User: A lone arginine stands out on a strand at this site, amid a mostly helical surface. What are the two proteins?

Expert: The target is an Fe-S metabolism associated domain-containing protein from Chitinophaga, and the binder is a nanobody. All structures and binding outcomes here are computed, not measured.

User: These are the sequences, each numbered consecutively, without an antibody numbering scheme.

Target: MSINEVQDKLIEDVMHLEDEESRQQYIDNIAKSLPLMEDKYKHEHYQVQGWISDIWVRAVYIKEKVWFTAASSDKATNGLLAMFSRVLSGNHPKDIADADIYFMNEISGLFQPFLTLQWPLILRKMKSQAVAYQIQLLQAL

Starting nanobody: QVQLVESGGGLVQAGGSLRLSCAASGFTISFSDNAWYRQAPGKEREWVAAIDALDDEPKYADSVKGRFTISRDNAKNTVYLQMNSLKPEDTAVYYCYVEKLGEYWGQGTQVTVSA

Predicted complex (target, then binder):
């Protein structure tokens, strides 16, 4: 599925849930799919700066695609990280770098406003890592 | 193929200095993420220092800030770790790490700091 198709699916799934408890369960289930980050990578280089709690995001490049691992000390933040990872992981660096990420604008009001106000910092970190891979690919050509 | 070779480790007294080198072959280190990690006996591998691929800004673990300096020499295709004011707790195998279209680890170099 493309980045836009995954975003549209996430919006549809969340908007069809009728109450707060069902929405929270949906996010908790997505969070279970977030790959565990090894402790050695939980350091300043992978940290998302400006967030109240500790958040780490690490990209790896495998078979021409970018995959994200992430971790935080907060369960709700793990759900948010898992949603971004589902949307962006498994895509070419250029596709991630160029992507228009709109799903948060559609669903952010269903989750605590604090997380909503700071989610662009996560996206910036993930995109910056993809841009690095794109530059490396252009230098290899 | 791609290879990272660390050198410069050894035995040094507390308060001394060492300079580690990580020579890369099979690719150029420009626009790569570069880091040093270390592993003491019986402990997990831990991060020491990194240089970001895009902004060249060095970052350090709190335990080494002000004592260690990571640097990169693109002309020599080499990453360095200057270690000053060494302490016995700095004793470890030090590993060079590079991320550039994949992950690469060196084989490690032993640093031993005696009291």
């Amino acid at each position: 599925m493309s980045i836009n198709e995954v975003q549209d699916k996430l919006i549809e799934d969340v908007m069809h849930l009728e109450d707060e408890e069902s929405r929270q369960q949906y996010i908790d289930n997505i969070a279970k799919s977030l790959p565990l980050m090894e402790d050695k990578y939980k350091h300043e280089h992978y940290q998302v700066q400006g967030w109240i709690s500790d958040i780490w995001v690490r990209a790896v490049y495998i078979k021409e695609k970018v995959w994200f691992t992430a971790a935080s000390s907060d369960k709700a933040t793990n759900g948010l990280l898992a949603m971004f990872s589902r949307v962006l992981s498994g895509n070419h660096p250029k596709d991630i770098a160029d992507a228009d990420i709109y799903f948060m604008n559609e669903i952010s009001g269903l989750f605590q406003p604090f997380l909503t106000l700071q989610w662009p910092l996560i996206l910036r970190k993930m995109k910056s890592q993809a841009v690095a891979y794109q530059i490396q690919l252009l230098q290899a050509l | 193929q791609v290879q990272l070779v660390e050198s410069g480790g050894g035995l040094v007294q507390a308060g001394g200095s060492l300079r580690l080198s990580c020579a890369a072959s099979g690719f150029t280190i420009s626009f790569s993420d570069n880091a040093w990690y270390r592993q003491a006996p019986g402990k997990e591998r831990e991060w020491v220092a990194a240089i970001d691929a895009l902004d060249d800004e060095p970052k350090y673990a709190d335990s080494v800030k002000g004592r260690f300096t990571i640097s990169r020499d693109n002309a020599k295709n080499t990453v360095y770790l200057q270690m000053n004011s060494l302490k016995p707790e700095d004793t470890a195998v030090y590993y060079c790490y590079v991320e550039k279209l994949g992950e690469y680890w060196g084989q490690g170099t032993q640093v031993t700091v005696s009291a």

What does changing the nanobody's Leu101 to His do?

Expert: Predicted affinity is much lower. Leu101, in CDR3, nestles against the target's Tyr61, Gln136 and Leu137, and its backbone hydrogen-bonds to Gln136. The mutant cannot be placed reliably, perhaps because a polar ring suits this largely greasy patch poorly.

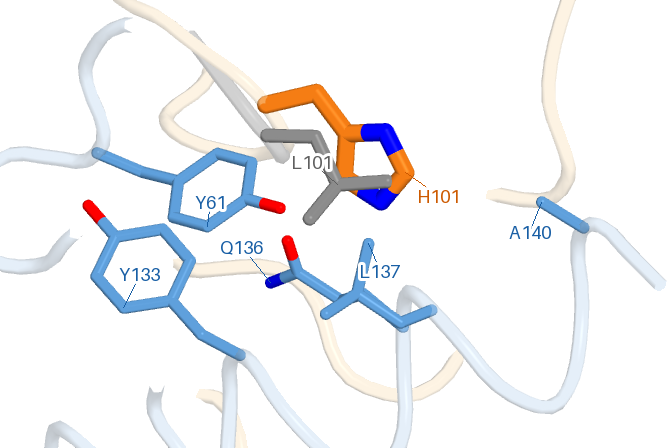
Leu101 to His near Tyr61, Gln136 and Leu137, with the old side chain gray, the new one orange and target residues blue. Each close-up shows one of several predicted models, with close polar atoms joined by dashes; only those that persist from model to model count as bonds in the text.

User: What about Asp56 to Gly in CDR2?

Expert: This mutant is predicted to bind more tightly and becomes the current lead. Neither residue keeps contact with the target, but the nanobody's Ser30 and Lys100 gain hydrogen bonds to target Gln139. Any benefit is probably indirect, perhaps from glycine letting the loop turn more easily.

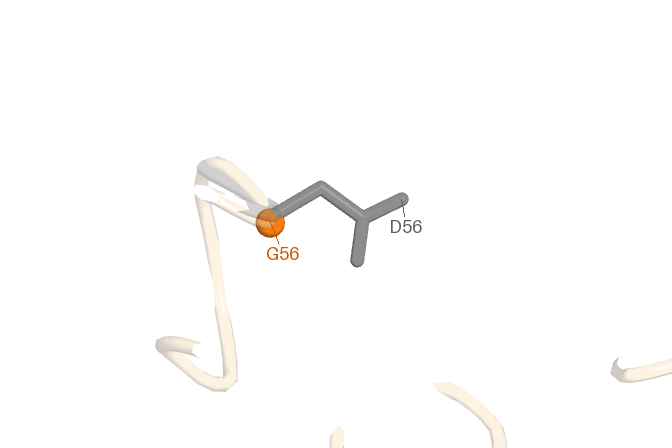
Asp56 to Gly, with no target residue close enough to draw.

User: And Leu101 to Tyr, on that lead?

Expert: Predicted affinity falls steeply. Leucine's fit against target Tyr61, Gln136 and Leu137 gives way to an uncertain binding mode. Tyrosine and histidine both bring rigid, flat rings, so shape may matter as much as polarity.

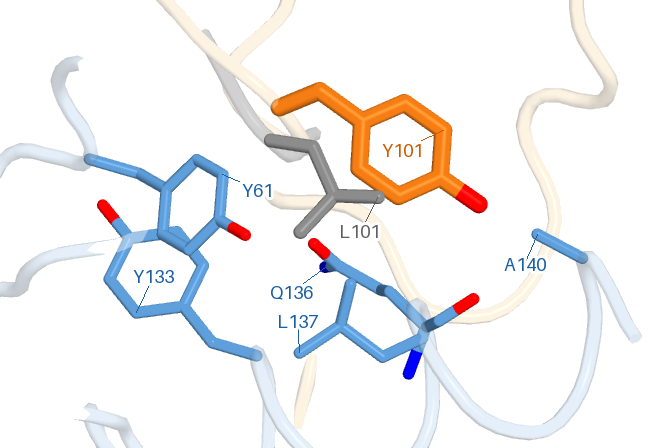
Leu101 to Tyr, laid onto the earlier design's pose, near target Tyr61, Gln136 and Leu137.

User: How does Leu54 to Gly fare?

Expert: It is predicted to bind more weakly. Leu54, in CDR2, rests on the target helix at Ser128 and Ala132. Glycine has no side chain to cover these small residues, and the lost packing probably explains the drop.

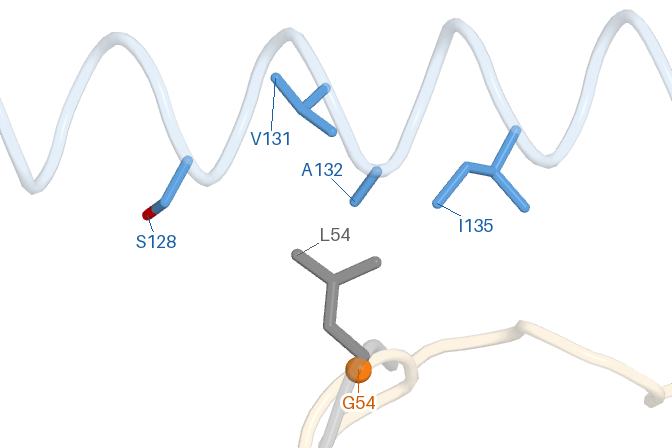
Leu54 to Gly beside target Ser128, Val131, Ala132 and Ile135.

User: What happens with Ser32 to Asn in CDR1?

Expert: Predicted affinity is far lower. Ser32 only grazes target Gln136, and the mutant has no dependable modelled pose. So slight a contact does not explain the loss, though the larger amide might crowd the loop.

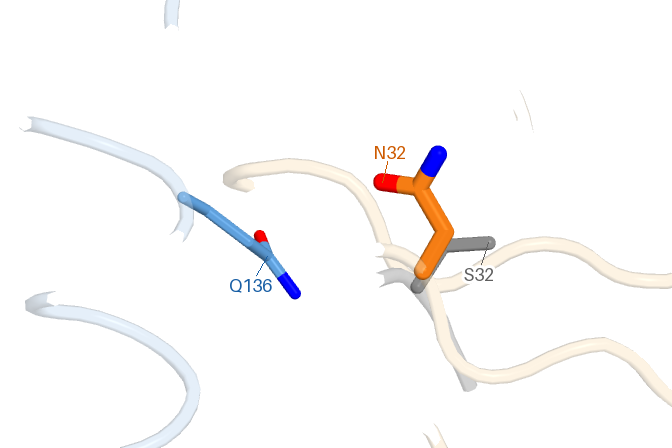
Ser32 to Asn beside target Gln136.

User: And Lys100 to Gly in CDR3?

Expert: The mutant is predicted to bind much more weakly. Lys100 lies against target Gln136 and hydrogen-bonds to Gln139, whereas glycine merely brushes Tyr61, Tyr133 and Gln136. The nanobody's Ser30 also loses its bond to target Gln139, and its Trp105 leaves target Lys40.

There are gains, including links from the nanobody's Glu99 to target Tyr46 and Arg58, but they apparently cannot make up for the missing side chain or a looser loop.

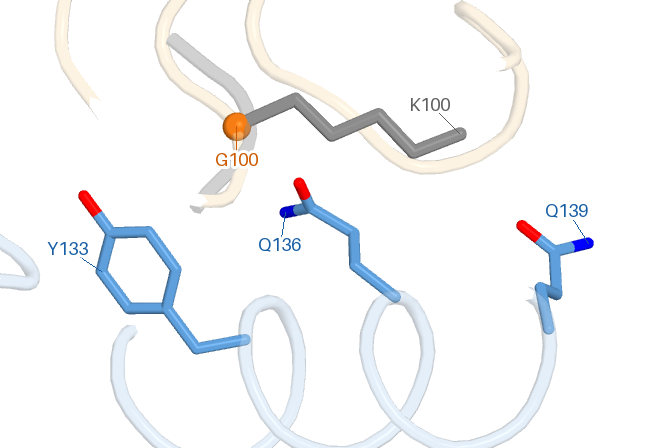
Lys100 to Gly near target Tyr133, Gln136 and Gln139.

User: What does Asp55 to Asn do?

Expert: Predicted affinity is essentially unchanged, so the lead keeps Asp55. Neither side chain at this CDR2 position makes a lasting target contact, and the charge seems to matter little.

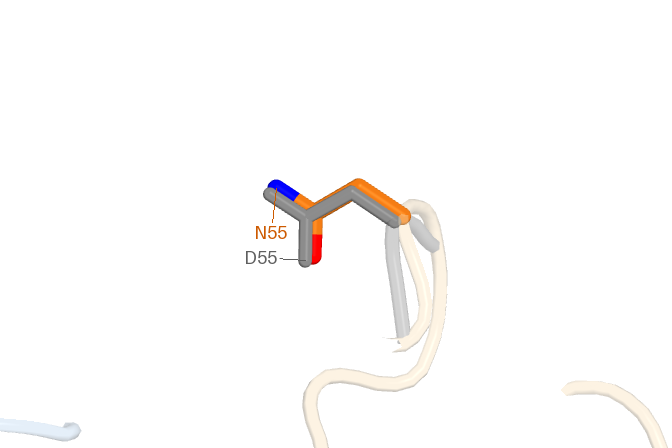
Asp55 to Asn, with no target residue within drawing range.

User: How about Leu54 to Ile?

Expert: It is predicted to bind about as tightly as the current lead, which stays. Packing shifts along the target helix from Ser128 and Ala132 to Ala132 and Ile135. The nanobody's Ser30 and Lys100 lose their hydrogen bonds to target Gln139 at no evident cost, so those bonds may not explain the gain from Gly56.

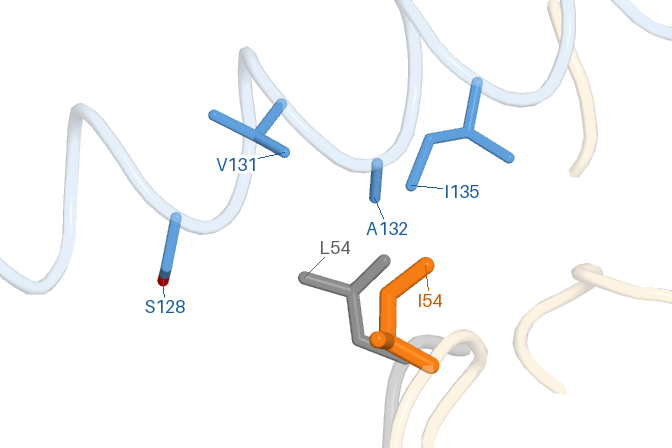
Leu54 to Ile beside target Ser128, Val131, Ala132 and Ile135.

User: And Leu54 to Val?

Expert: Predicted affinity again holds level, and Leu54 remains. Valine, like isoleucine, sits on target Ala132 and Ile135. Taken with glycine, this suggests the position needs a hydrophobic side chain but is lenient about its shape.

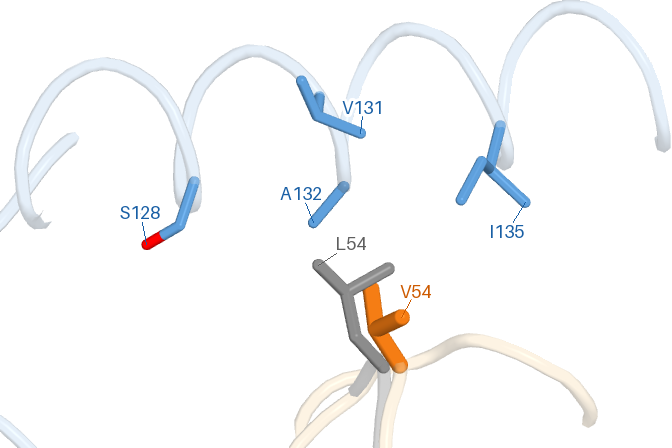
Leu54 to Val beside target Ser128, Val131, Ala132 and Ile135.

User: What comes of Asp33 to Ser in CDR1?

Expert: Predicted affinity is higher, and this mutant, which retains Gly56, becomes the current lead. Serine keeps aspartate's hydrogen bond to target His45. Meanwhile, the nanobody's Glu99 leaves target Tyr133 for a hydrogen bond to Tyr46 and a salt bridge with Arg58. Removing a negative charge may let Glu99 settle there, although the Gly100 mutant shows that these links alone do not guarantee a gain.

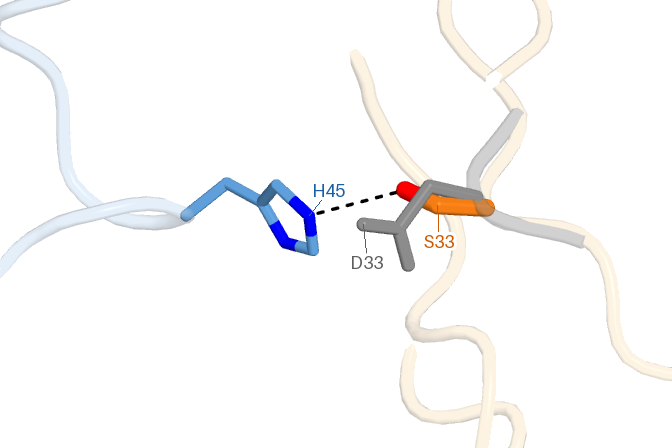
Asp33 to Ser beside target His45.

User: What about Phe31 to Thr?

Expert: There is no real change in predicted affinity, so Phe31 stays. Threonine preserves this CDR1 position's packing on target Ile135 and Gln139 and its backbone hydrogen bond to Gln136, and adds a hydrogen bond to Gln139. The aromatic ring appears dispensable, with the polar contact perhaps offsetting the smaller surface.

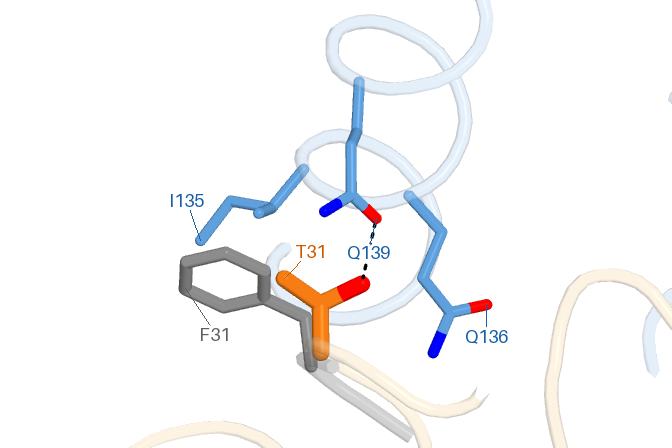
Phe31 to Thr near target Ile135, Gln136 and Gln139.

User: And Leu101 to Met?

Expert: Predicted affinity is much lower. Methionine touches the same target residues, Tyr61, Gln136 and Leu137, and keeps the backbone bond to Gln136, so the contacts do not explain it. Together, the substitutions here suggest that leucine's compact, branched shape matters beyond being hydrophobic.

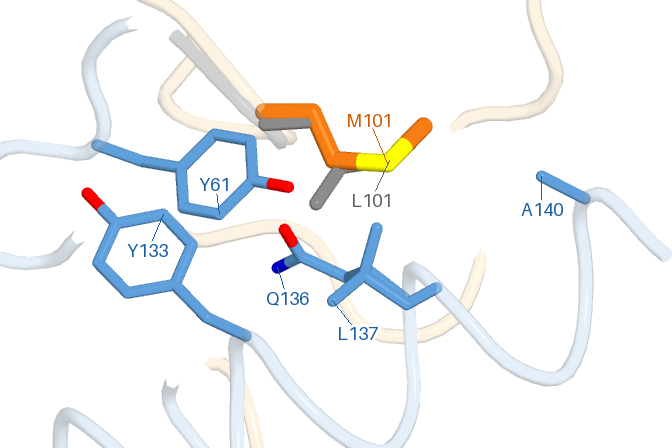
Leu101 to Met near target Tyr61, Gln136 and Leu137.

User: How does Gly102 to Phe turn out?

Expert: It is predicted to bind far more weakly. Gly102, in CDR3, skims target Tyr61 and Tyr133, while phenylalanine finds no stable contact. The nanobody's Glu103 gains a hydrogen bond to target Tyr41, but framework residues Tyr37 and Trp105 lose their packing on target Tyr41 and Lys40, respectively. The bulky residue may reshape the loop and shift the framework.

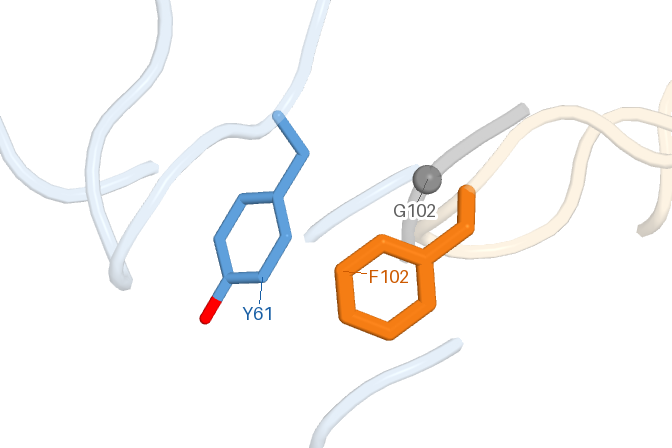
Gly102 to Phe beside target Tyr61.

User: What does Ser30 to Gln do?

Expert: Predicted affinity stays about the same, and the lead keeps Ser30. This CDR1 serine hydrogen-bonds to target Gln139, which the longer glutamine only just reaches. That bond again looks optional.

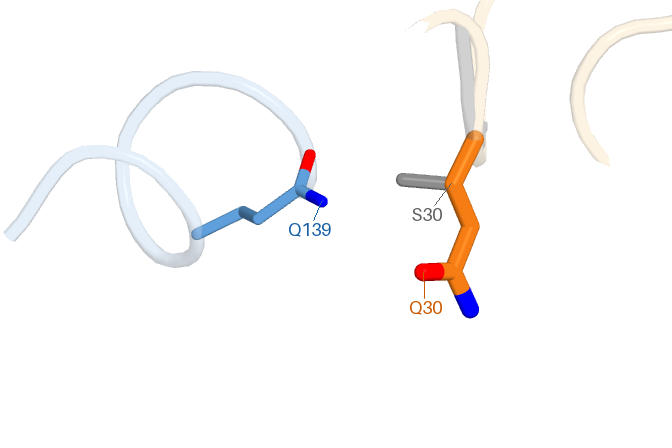
Ser30 to Gln beside target Gln139.

User: And Tyr97 to Asp?

Expert: Predicted affinity drops sharply. Tyr97, at the base of CDR3, hydrogen-bonds to target Arg58, and the mutant has no trustworthy pose. An acid might seem a natural partner for arginine, but aspartate may be too short, and it adds charge near the nanobody's Glu99 and Glu103, which already pair with that residue.

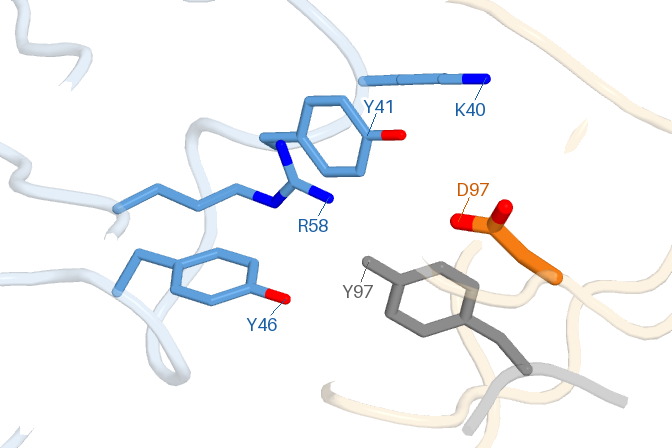
Tyr97 to Asp near target Lys40, Tyr41, Tyr46 and Arg58.

User: What about Glu99 to Tyr?

Expert: This mutant is predicted to bind much more weakly. Glu99, in CDR3, both leans on and hydrogen-bonds to target Tyr46 and forms a salt bridge with Arg58. With tyrosine, the docking becomes uncertain. A neutral ring cannot supply the salt bridge and may not fit the space.

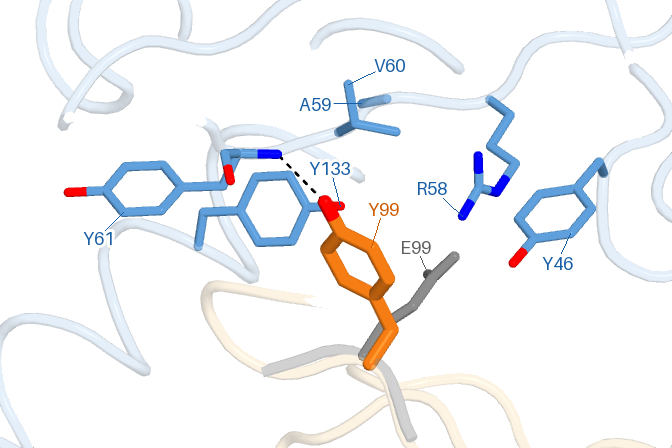
Glu99 to Tyr near target Tyr46, Arg58, Tyr61 and Tyr133.

User: And Lys100 to Tyr?

Expert: Predicted affinity is higher, making this the current lead. Like lysine, tyrosine lies on target Gln136 and hydrogen-bonds to Gln139. The nanobody's Ser30 gains a backbone hydrogen bond to that same Gln139, while its Phe31 stops packing there. A broad, rigid ring may cover Gln136 better than a flexible chain, which also fits the loss seen with glycine.

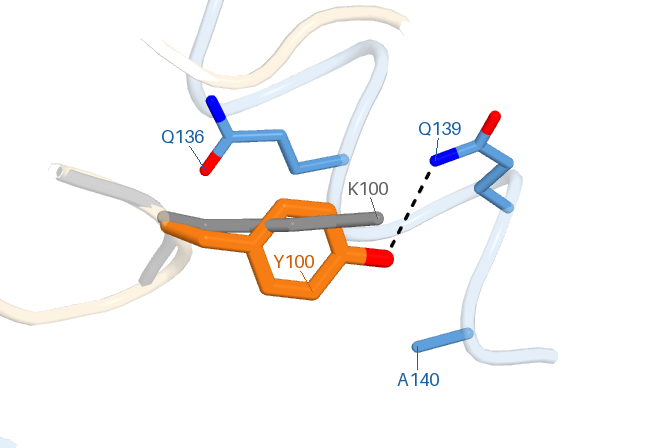
Lys100 to Tyr near target Gln136, Gln139 and Ala140.

User: Which design is best overall?

Expert: The one combining Asp56 to Gly, Asp33 to Ser and Lys100 to Tyr. It is predicted to bind much more tightly than the starting nanobody, with a confidently modelled interface.

Final nanobody: QVQLVESGGGLVQAGGSLRLSCAASGFTISFSSNAWYRQAPGKEREWVAAIDALDGEPKYADSVKGRFTISRDNAKNTVYLQMNSLKPEDTAVYYCYVEYLGEYWGQGTQVTVSA

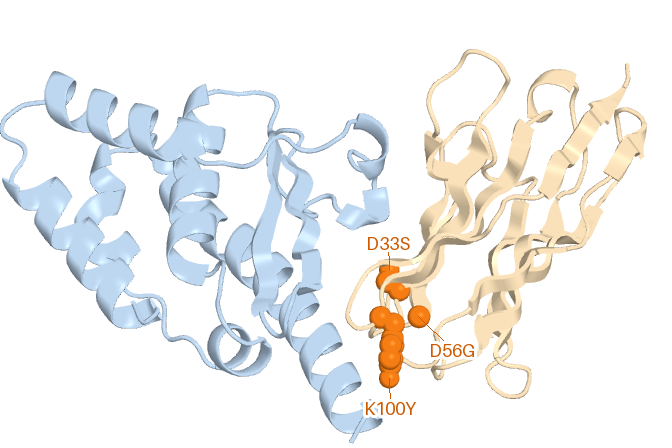
The final complex, with the target pale blue, the binder pale orange and side chains that differ from the start as orange spheres.

User: So what does this target want from a binder?

Expert: The predictions put most weight on CDR3. They favor Tyr97 and Glu99 facing target Arg58, Tyr100 covering target Gln136 and bonding to Gln139, Leu101 against target Tyr61 and Leu137, and glycine at 102.

In CDR1, they favor serine at 32 and at 33, the latter bonding to target His45. In CDR2, they favor leucine, isoleucine or valine at 54, over target Ala132, and glycine at 56. Binder positions 30, 31 and 55 tolerate the substitutions tried. The nanobody's Glu103 also pairs with target Arg58, and its Tyr37, Arg45, Trp47 and Trp105 cover the target around Lys40 to Glu44, though their importance is untested.

The predictions argue against stripping the side chain from binder position 54 or 100, enlarging 32 or 102, putting a ring or methionine at 101, and trading Tyr97 for a short acid or Glu99 for a neutral ring.